Editing an antibody against eukaryotic translation initiation factor 1

The target is eukaryotic translation initiation factor 1 from bilaterian animals, a small protein that helps the ribosome choose a start codon. The binder is an antibody Fv, made of a heavy and a light variable domain. Every structure and change in binding described here comes from computation, and none has been observed in an experiment.

Target sequence: MSAIQNLHSFDPFADASKGDDLLPAGTEDYIHIRIQQRNGRKTLTTVQGIADDYDKKKLVKAFKKKFACNGTVIEHPEYGEVIQLQGDQRKNICQFLVEIGLAKDDQLKVHGF

Starting design: VH: DVQLQESGPSLVKPSQTLSLTCSVTGDSSTFEAWSWIRKFPGNRLEYMGYVNFRGKTGYNPSLKSRISITRDTSKNQYYLDLNSVTTEDTATYYCANQTGEYWGQGTLVTVSA VL: DIVLTQSPATLSVTPGNSVSLSCRASQSVSDILHWYQQKSHESPRLLIKYTDMLQSGIPSRFSGSGSGTDFTLSINSVETEDFGMYFCQQDRGSVATFGGGTKLEIK

Predicted complex (target, then binder):
């Protein structure tokens, strides 16, 4: 079970501009990056909304290697596959996703501080 | 190590399509995005766009009606097409990976009647 | 688009002296600012990413600092191979942009 409690109030389908600005295919919706602490324990970072035509298991392998952290793909009852990483990886994820051309910075929503 | 080489015509007439090829050799990451950048006379650099490891593209909005970036992964080649050129498109064209770690040598393209 | 203004346009220096090159953004780019060197007839060479992350193979006399809208590239004890053009680039906005460059030349 996911430890992300705020997903129930989340709307993953923000209205995106069509036809005027070209965005990478599969990233037309926002990608949501969240942090969560569990009972004062280790911080977790979740990544939701990466398009289904990306292989999230391969992406997690790359994240784990690049960020030197643990990670997995979890199944969320409402939102499907969500990437979960140990630690506060919010900045690292944003940088990596832009660098590999999966997203632009304005397609990323970072939650929590 | 990774080497990039731009190739294509050095002279293009106004209203025609400028077409360039970037050939990539050596060991590259499977999660690369490849970019085109140009340098105008007077040392102004302009980011043109990219194609990522899944074939998805992002373009500079100032060029979006005229630009196409495509790839042939079997040849490890990346292509720039810029339609309807004018003398203001005269520049040195570079391909590079999105992280900026590797650049081609650049190719000067002159647009002239 | 986010405009990057580099100053000075030309900086003359005697080898062995230290210099600072300025890059100012029209709006905040957080720390997503990168520095490139380009010598005559060569391709750009990445020096620093994300304000202060020195890239592999770049001499330690290069350093970067700043945040938000004001950024600096510093070169301690300039060497003769350091002369050339220096560009800043931001990648925070919807499109990456470059500064107009600073020419570092021998005094």
């Amino acid at each position: 079970m996911s430890a992300i409690q705020n997903l129930h109030s989340f709307d993953p389908f923000a209205d995106a501009s069509k036809g005027d600005d070209l965005l990478p295919a599969g990233t037309e919706d926002y990608i949501h990056i969240r942090i969560q602490q569990r009972n004062g324990r280790k911080t977790l970072t979740t990544v939701q909304g990466i398009a289904d035509d990306y292989d999230k298991k391969k992406l997690v392998k790359a994240f784990k290697k690049k960020f030197a952290c643990n990670g997995t793909v979890i199944e969320h009852p409402e939102y499907g596959e969500v990437i979960q990483l140990q630690g506060d990886q919010r900045k690292n994820i944003c940088q990596f996703l832009v660098e590999i051309g999966l997203a632009k910075d304005d397609q990323l929503k970072v939650h929590g501080f | 190590d990774v080497q990039l080489q731009e190739s294509g015509p050095s002279l293009v007439k106004p209203s025609q399509t400028l077409s360039l090829t970037c050939s990539v050799t050596g060991d590259s990451s499977t999660f690369e995005a490849w970019s085109w950048i140009r340098k105008f006379p007077g040392n102004r650099l302009e980011y043109m766009g990219y194609v990522n490891f899944r074939g998805k593209t992002g373009y500079n909005p100032s060029l979006k009606s005229r630009i196409s970036i495509t790839r042939d992964t079997s040849k490890n080649q990346y292509y720039l097409d810029l339609n309807s050129v004018t003398t203001e498109d005269t520049a040195t064209y570079y391909c590079a990976n999105q992280t900026g770690e590797y650049w081609g040598q650049g190719t000067l393209v002159t647009v002239s009647a | 688009d986010i405009v990057l203004t580099q100053s000075p346009a030309t900086l003359s220096v005697t080898p062995g002296n230290s210099v600072s090159l300025s890059c100012r953004a029209s709006q905040s780019v957080s720390d997503i600012l990168h520095w490139y060197q380009q010598k005559s007839h060569e391709s750009p060479r990445l020096l620093i990413k994300y304000t202060d992350m020195l890239q592999s193979g770049i001499p330690s006399r290069f350093s970067g600092s700043g945040s938000g809208t004001d950024f600096t590239l510093s070169i301690n004890s300039v060497e003769t191979e350091d002369f050339g053009m220096y560009f800043c680039q931001q990648d925070r906005g919807s499109v990456a942009t470059f500064g107009g460059g600073t020419k570092l030349e021998i005094k």

Binder residues carry the prefix H: for the heavy chain or L: for the light chain, and target residues have no prefix. Numbering runs sequentially along each chain and follows no antibody scheme.

The site spans two helical regions and their neighboring loops. On one side, the loop residues D53 and Y54 lead into a helix bearing K58, L59 and A62. On the other, a helix presents K91, Q95, E99 and I100, followed by a loop from G101 to K104 and the acidic pair D105 and D106. In the starting design, CDR-H1 and CDR-H2 cover the first region along with I100 and G101, CDR-H3 meets E99, and the light chain reaches K91, Q95, E99 and D105. Each mutant is made from the best design so far, called the template, and is compared with it.

Relative to the starting template, H:Q98G is predicted to bind worse. H:Q98 sits in the short CDR-H3, where it rests against E99. With glycine there, the model cannot place the antibody on the target with confidence, so the new contacts are unknown. Glycine removes the side chain and frees the backbone, and either effect could unsettle so short a loop. The glutamine stays.

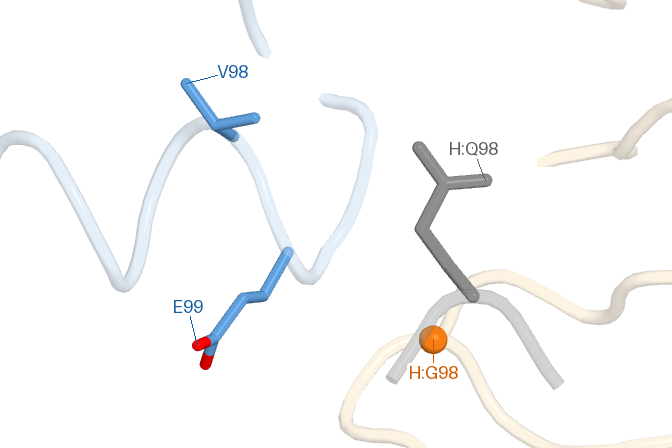
H:Q98G is shown beside V98 and E99, with the old side chain in gray, the new one in orange and target residues in blue. In every panel, a dashed line is a polar contact in that particular model; the discussion ignores those that don't recur across predictions.

L:G93S brings a predicted improvement in binding to the target. The glycine, in CDR-L3, has no stable contact, and the serine only grazes K104 and D106. Next door, however, L:R92 gains a hydrogen bond from its backbone to that of D105. Serine is less flexible than glycine, so it may hold the loop in a shape that suits this pairing. An edit can thus matter through its neighbor. This mutant becomes the template.

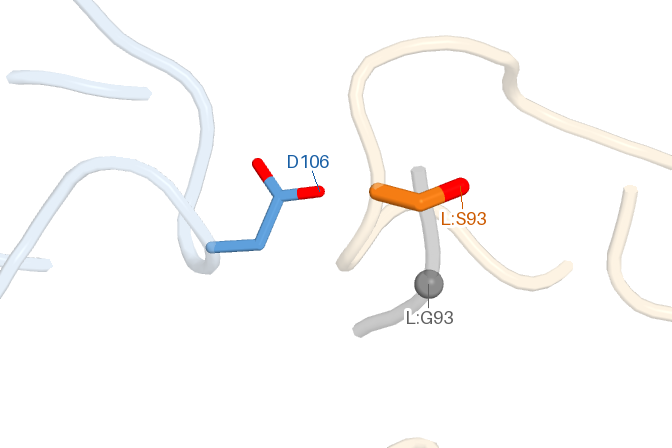
L:G93S is shown with the target's D106.

With H:R54I, the binder is modelled as tighter than the template. The arginine, in CDR-H2, donates a hydrogen bond to the backbone of D53 and lies against Y54. Isoleucine gives up the hydrogen bond but makes close contact with both residues. A plausible reading is that a compact nonpolar side chain fits here at less cost than a long, flexible one that must shed water to bind. The edit is carried forward.

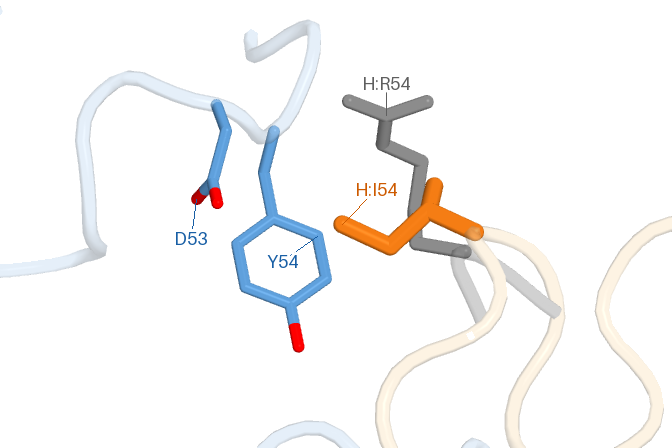
H:R54I is shown with the target's D53 and Y54.

L:Y50F is expected to make the binder inferior to the template. The CDR-L2 tyrosine lays its ring against Q95 and hydrogen-bonds to E99. Phenylalanine keeps the contact with Q95 but has no hydroxyl to offer E99. Because the two side chains differ only by that group, the comparison suggests that the hydrogen bond is worth having. The tyrosine is retained.

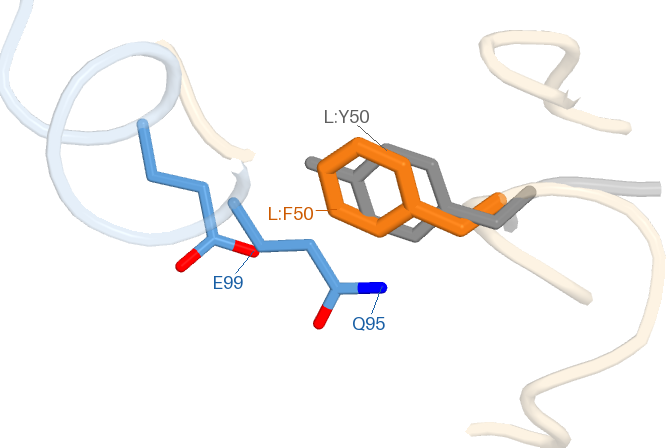
L:Y50F is shown with the target's Q95 and E99.

For L:S93N, the predicted change in binding is a large decrease. Where serine only brushes K104 and D106, the larger asparagine presses against D106. The heavy chain shifts as well: H:F31 leaves K58, L59 and I100 and meets K65, while H:A33 gains contact with I100 and H:Y50 hydrogen-bonds to the backbone of G101. Extra bulk in CDR-L3 may tilt the whole antibody and pull H:F31 from its largely nonpolar seat. Serine remains.

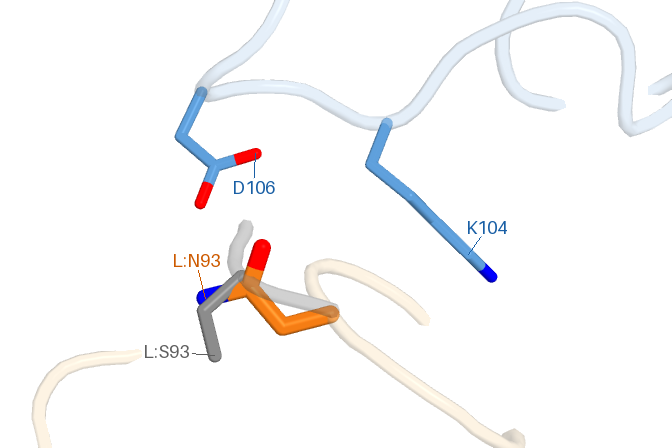
L:S93N is shown with the target's K104 and D106.

Relative to the template, H:T30E/H:F53Y is predicted to bind better. In CDR-H1, H:T30 has no lasting contact, whereas the glutamate forms a salt bridge with K58. In CDR-H2, H:F53 touches Y54 and I100, and the tyrosine keeps only the contact with Y54. The new charge pair is an attractive explanation, but the edits arrive together and neither can be given the credit alone. Both enter the template.

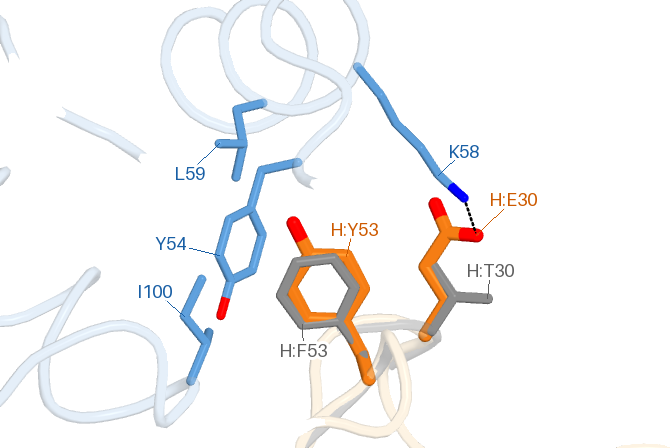
H:T30E/H:F53Y is shown with the target's Y54, K58, L59 and I100.

H:T99A is predicted to be a wash for binding. Threonine and alanine both touch E99 from CDR-H3, so the threonine's hydroxyl and methyl groups seem to add little. Elsewhere, H:Q98 regains contact with E99, which has lapsed in the template, and H:F31 loses contact with I100. These shifts may offset each other. The template keeps its threonine.

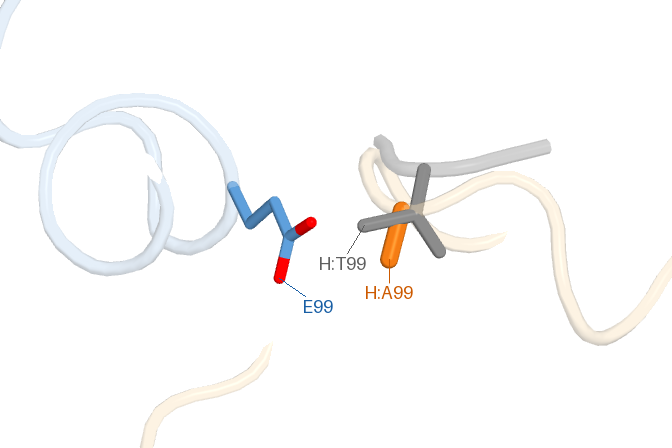
H:T99A is shown with the target's E99.

With L:R92Y, the binder is modelled as looser than the template. By now this CDR-L3 arginine pairs its backbone with those of D105 and D106, lies against D105 and forms a salt bridge with it. Tyrosine still touches D105, but the salt bridge and the backbone pairing are gone. A new backbone hydrogen bond from L:S94 to D106 apparently does not compensate. A neutral ring seems a poor substitute for a positive charge beside these aspartates, and the edit is dropped.

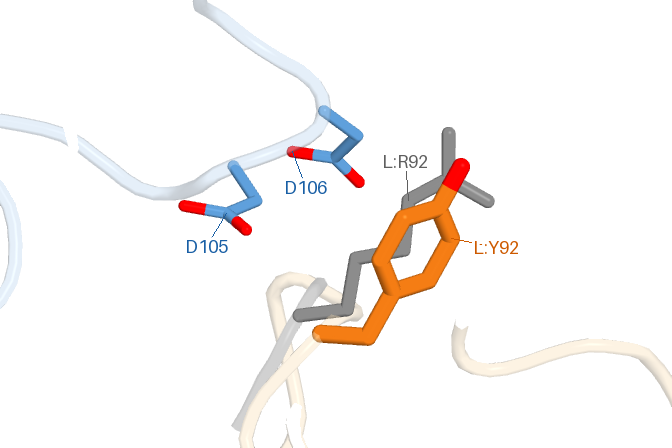
L:R92Y is shown with the target's D105 and D106.

H:S28T/L:S30G is expected to leave the binder on par with the template. The positions lie in CDR-H1 and CDR-L1, and neither holds a steady contact with the target before or after the change. Belonging to a CDR does not by itself put a residue in the interface. Neither edit is kept.

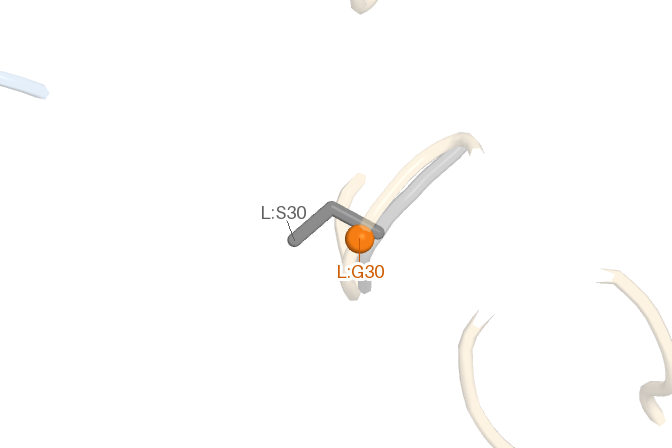
L:S30G is shown with no target residue near enough to be drawn.

For H:N52R/L:S93D, the computed change in binding is a steep decrease. In the template, H:N52 of CDR-H2 hydrogen-bonds to Y54 and to the backbone of G101, against which it nestles, while L:S93 skims K104 and D106. The mutant yields no reliable bound structure. Arginine may be too long for the space beside G101, and aspartate would bring a negative charge close to D106, but the two effects cannot be separated. The template stands.

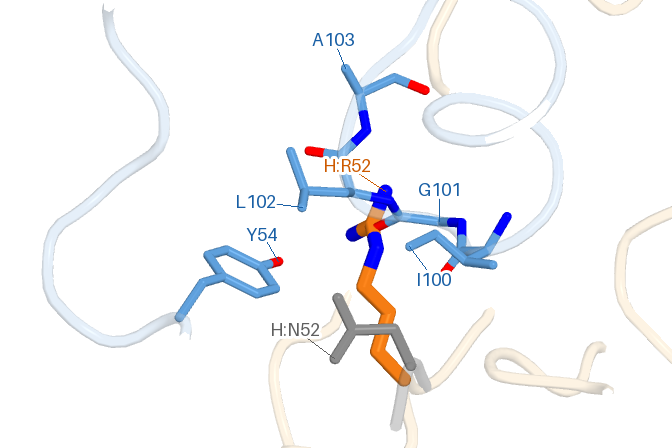
H:N52R, laid onto the earlier design's pose, is shown with the target's Y54, I100, G101, L102 and A103.

Relative to the template, L:R92I is predicted to bind worse. Isoleucine preserves the arginine's contact and backbone hydrogen bond with D105, but loses the salt bridge and the backbone bond to D106. Keeping part of the backbone pairing is apparently not enough, which again points to the value of the charge. The arginine stays.

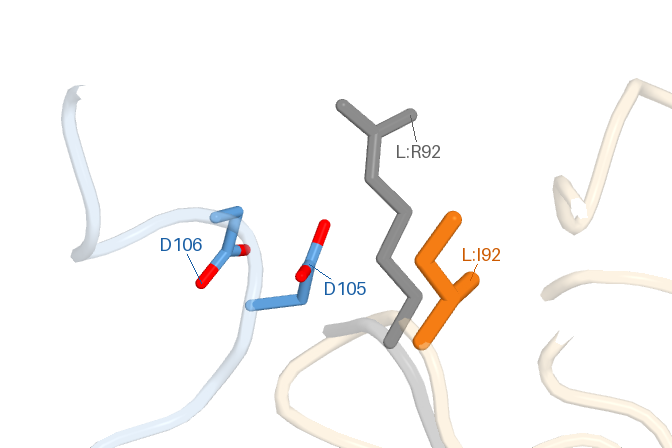
L:R92I is shown with the target's D105 and D106.

L:R92L brings a predicted impairment of binding. Leucine keeps the backbone bond to D106 and leans on that residue, but gives up all of the arginine's contacts with D105. Farther away, L:Y50 loses both Q95 and E99, while H:F31 picks up F96. Tyrosine, isoleucine and leucine each settle differently here, yet all lack the salt bridge, making its loss the likeliest common cause. This edit is also set aside.

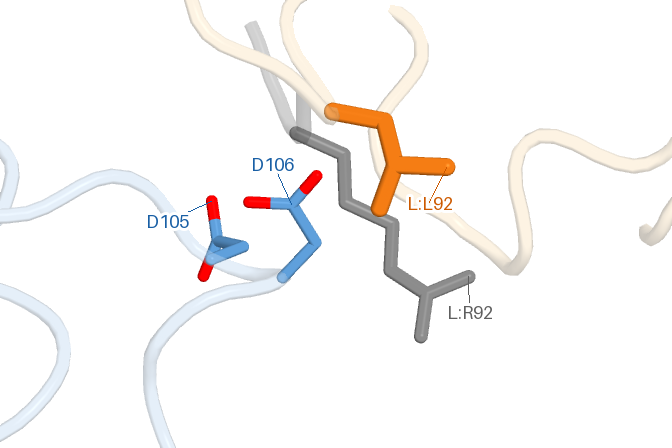
L:R92L is shown with the target's D105 and D106.

With H:I54T, the binder is modelled as weaker than the template. Threonine branches like isoleucine but is smaller and more polar. It still reaches Y54 and no longer touches D53. The position seems to reward enough nonpolar bulk to cover both, so isoleucine is retained.

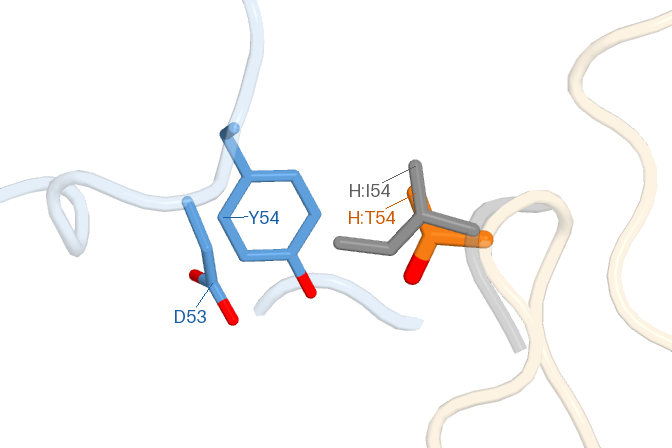
H:I54T is shown with the target's D53 and Y54.

H:N52D is expected to make the binder far inferior to the template. Aspartate keeps a hydrogen bond to Y54 and lies against it, but loses both the asparagine's contact with G101 and its hydrogen bond to that backbone. L:Y50 also loses its bond to E99. The two side chains are almost the same shape, but asparagine can donate a hydrogen bond to a backbone carbonyl, which a charged aspartate cannot. That difference, together with the cost of tucking a charge into the interface, could explain the large drop. Asparagine stays.

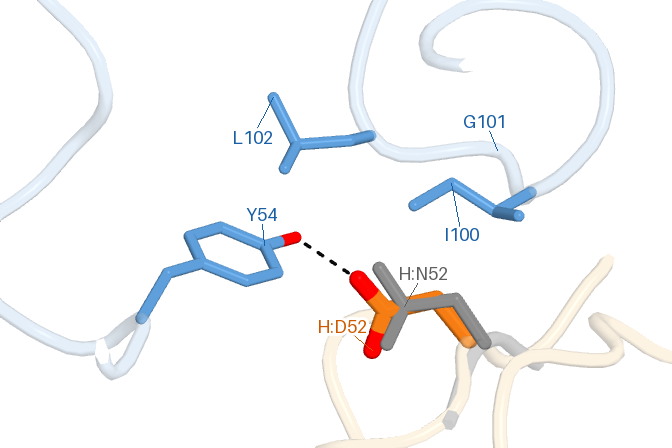
H:N52D is shown with the target's Y54, I100, G101 and L102.

For H:I54R, the expected change in binding is a decrease. This reversion restores the hydrogen bond to the backbone of D53 and keeps the contact with Y54, but gives up the isoleucine's snug fit against D53. The result agrees with the earlier comparison, now with H:E30 and H:Y53 present: an added hydrogen bond need not outweigh a good nonpolar fit. The template is unchanged.

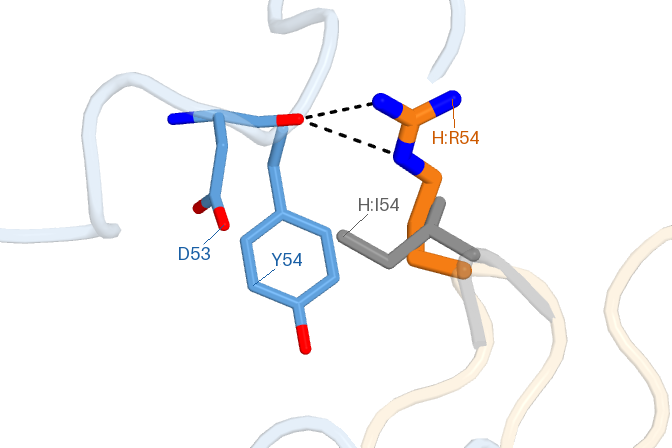
H:I54R is shown with the target's D53 and Y54.

Relative to the template, H:E30R is predicted to bind worse. The glutamate's salt bridge with K58 disappears, and the arginine finds no stable partner, perhaps because the lysine repels it. This supports a negative charge at this position, although it does not show how much H:T30E contributes to the earlier paired gain. The glutamate is kept.

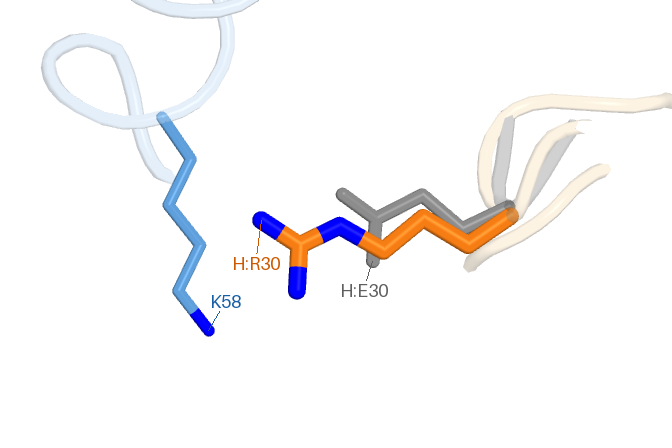
H:E30R is shown with the target's K58.

The best design overall is H:T30E/H:F53Y/H:R54I/L:G93S. It is predicted to bind far better than the starting design, and its interface is modelled with confidence.

Final design: VH: DVQLQESGPSLVKPSQTLSLTCSVTGDSSEFEAWSWIRKFPGNRLEYMGYVNYIGKTGYNPSLKSRISITRDTSKNQYYLDLNSVTTEDTATYYCANQTGEYWGQGTLVTVSA VL: DIVLTQSPATLSVTPGNSVSLSCRASQSVSDILHWYQQKSHESPRLLIKYTDMLQSGIPSRFSGSGSGTDFTLSINSVETEDFGMYFCQQDRSSVATFGGGTKLEIK

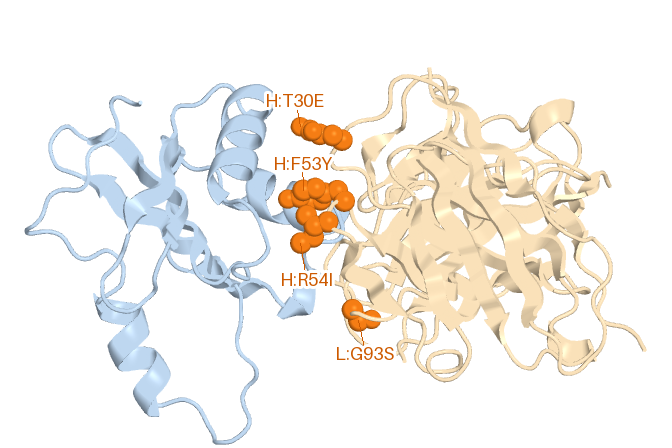
The whole final complex is shown with the target in pale blue, the binder in pale orange and the side chains that differ from the start as orange spheres.

For this target, the predictions favor a nonpolar center flanked by matched charges. In the heavy chain, H:F31 lies across K58, L59, A62 and I100, and H:N52 supplies a small neutral amide that bridges Y54 and the backbone of G101. Beside them, H:I54 covers D53 and Y54, and an acidic H:E30, adopted together with H:Y53, pairs with K58. In the light chain, the predictions favor the hydroxyl of L:Y50 for E99, the positive charge of L:R92 for D105, and a small serine at L:93. The final model also has salt bridges from H:K56 to D53, L:D31 to K91, L:K49 to E99 and L:D91 to K104, though no mutant tests them.

The predictions argue against a charge at H:52, arginine or threonine at H:54, a positive charge at H:30 and glycine at H:98. They also disfavor phenylalanine at L:50, nonpolar or aromatic replacements at L:92, and a side chain as large as asparagine at L:93. The edits tried at H:28, H:99 and L:30 make little predicted difference.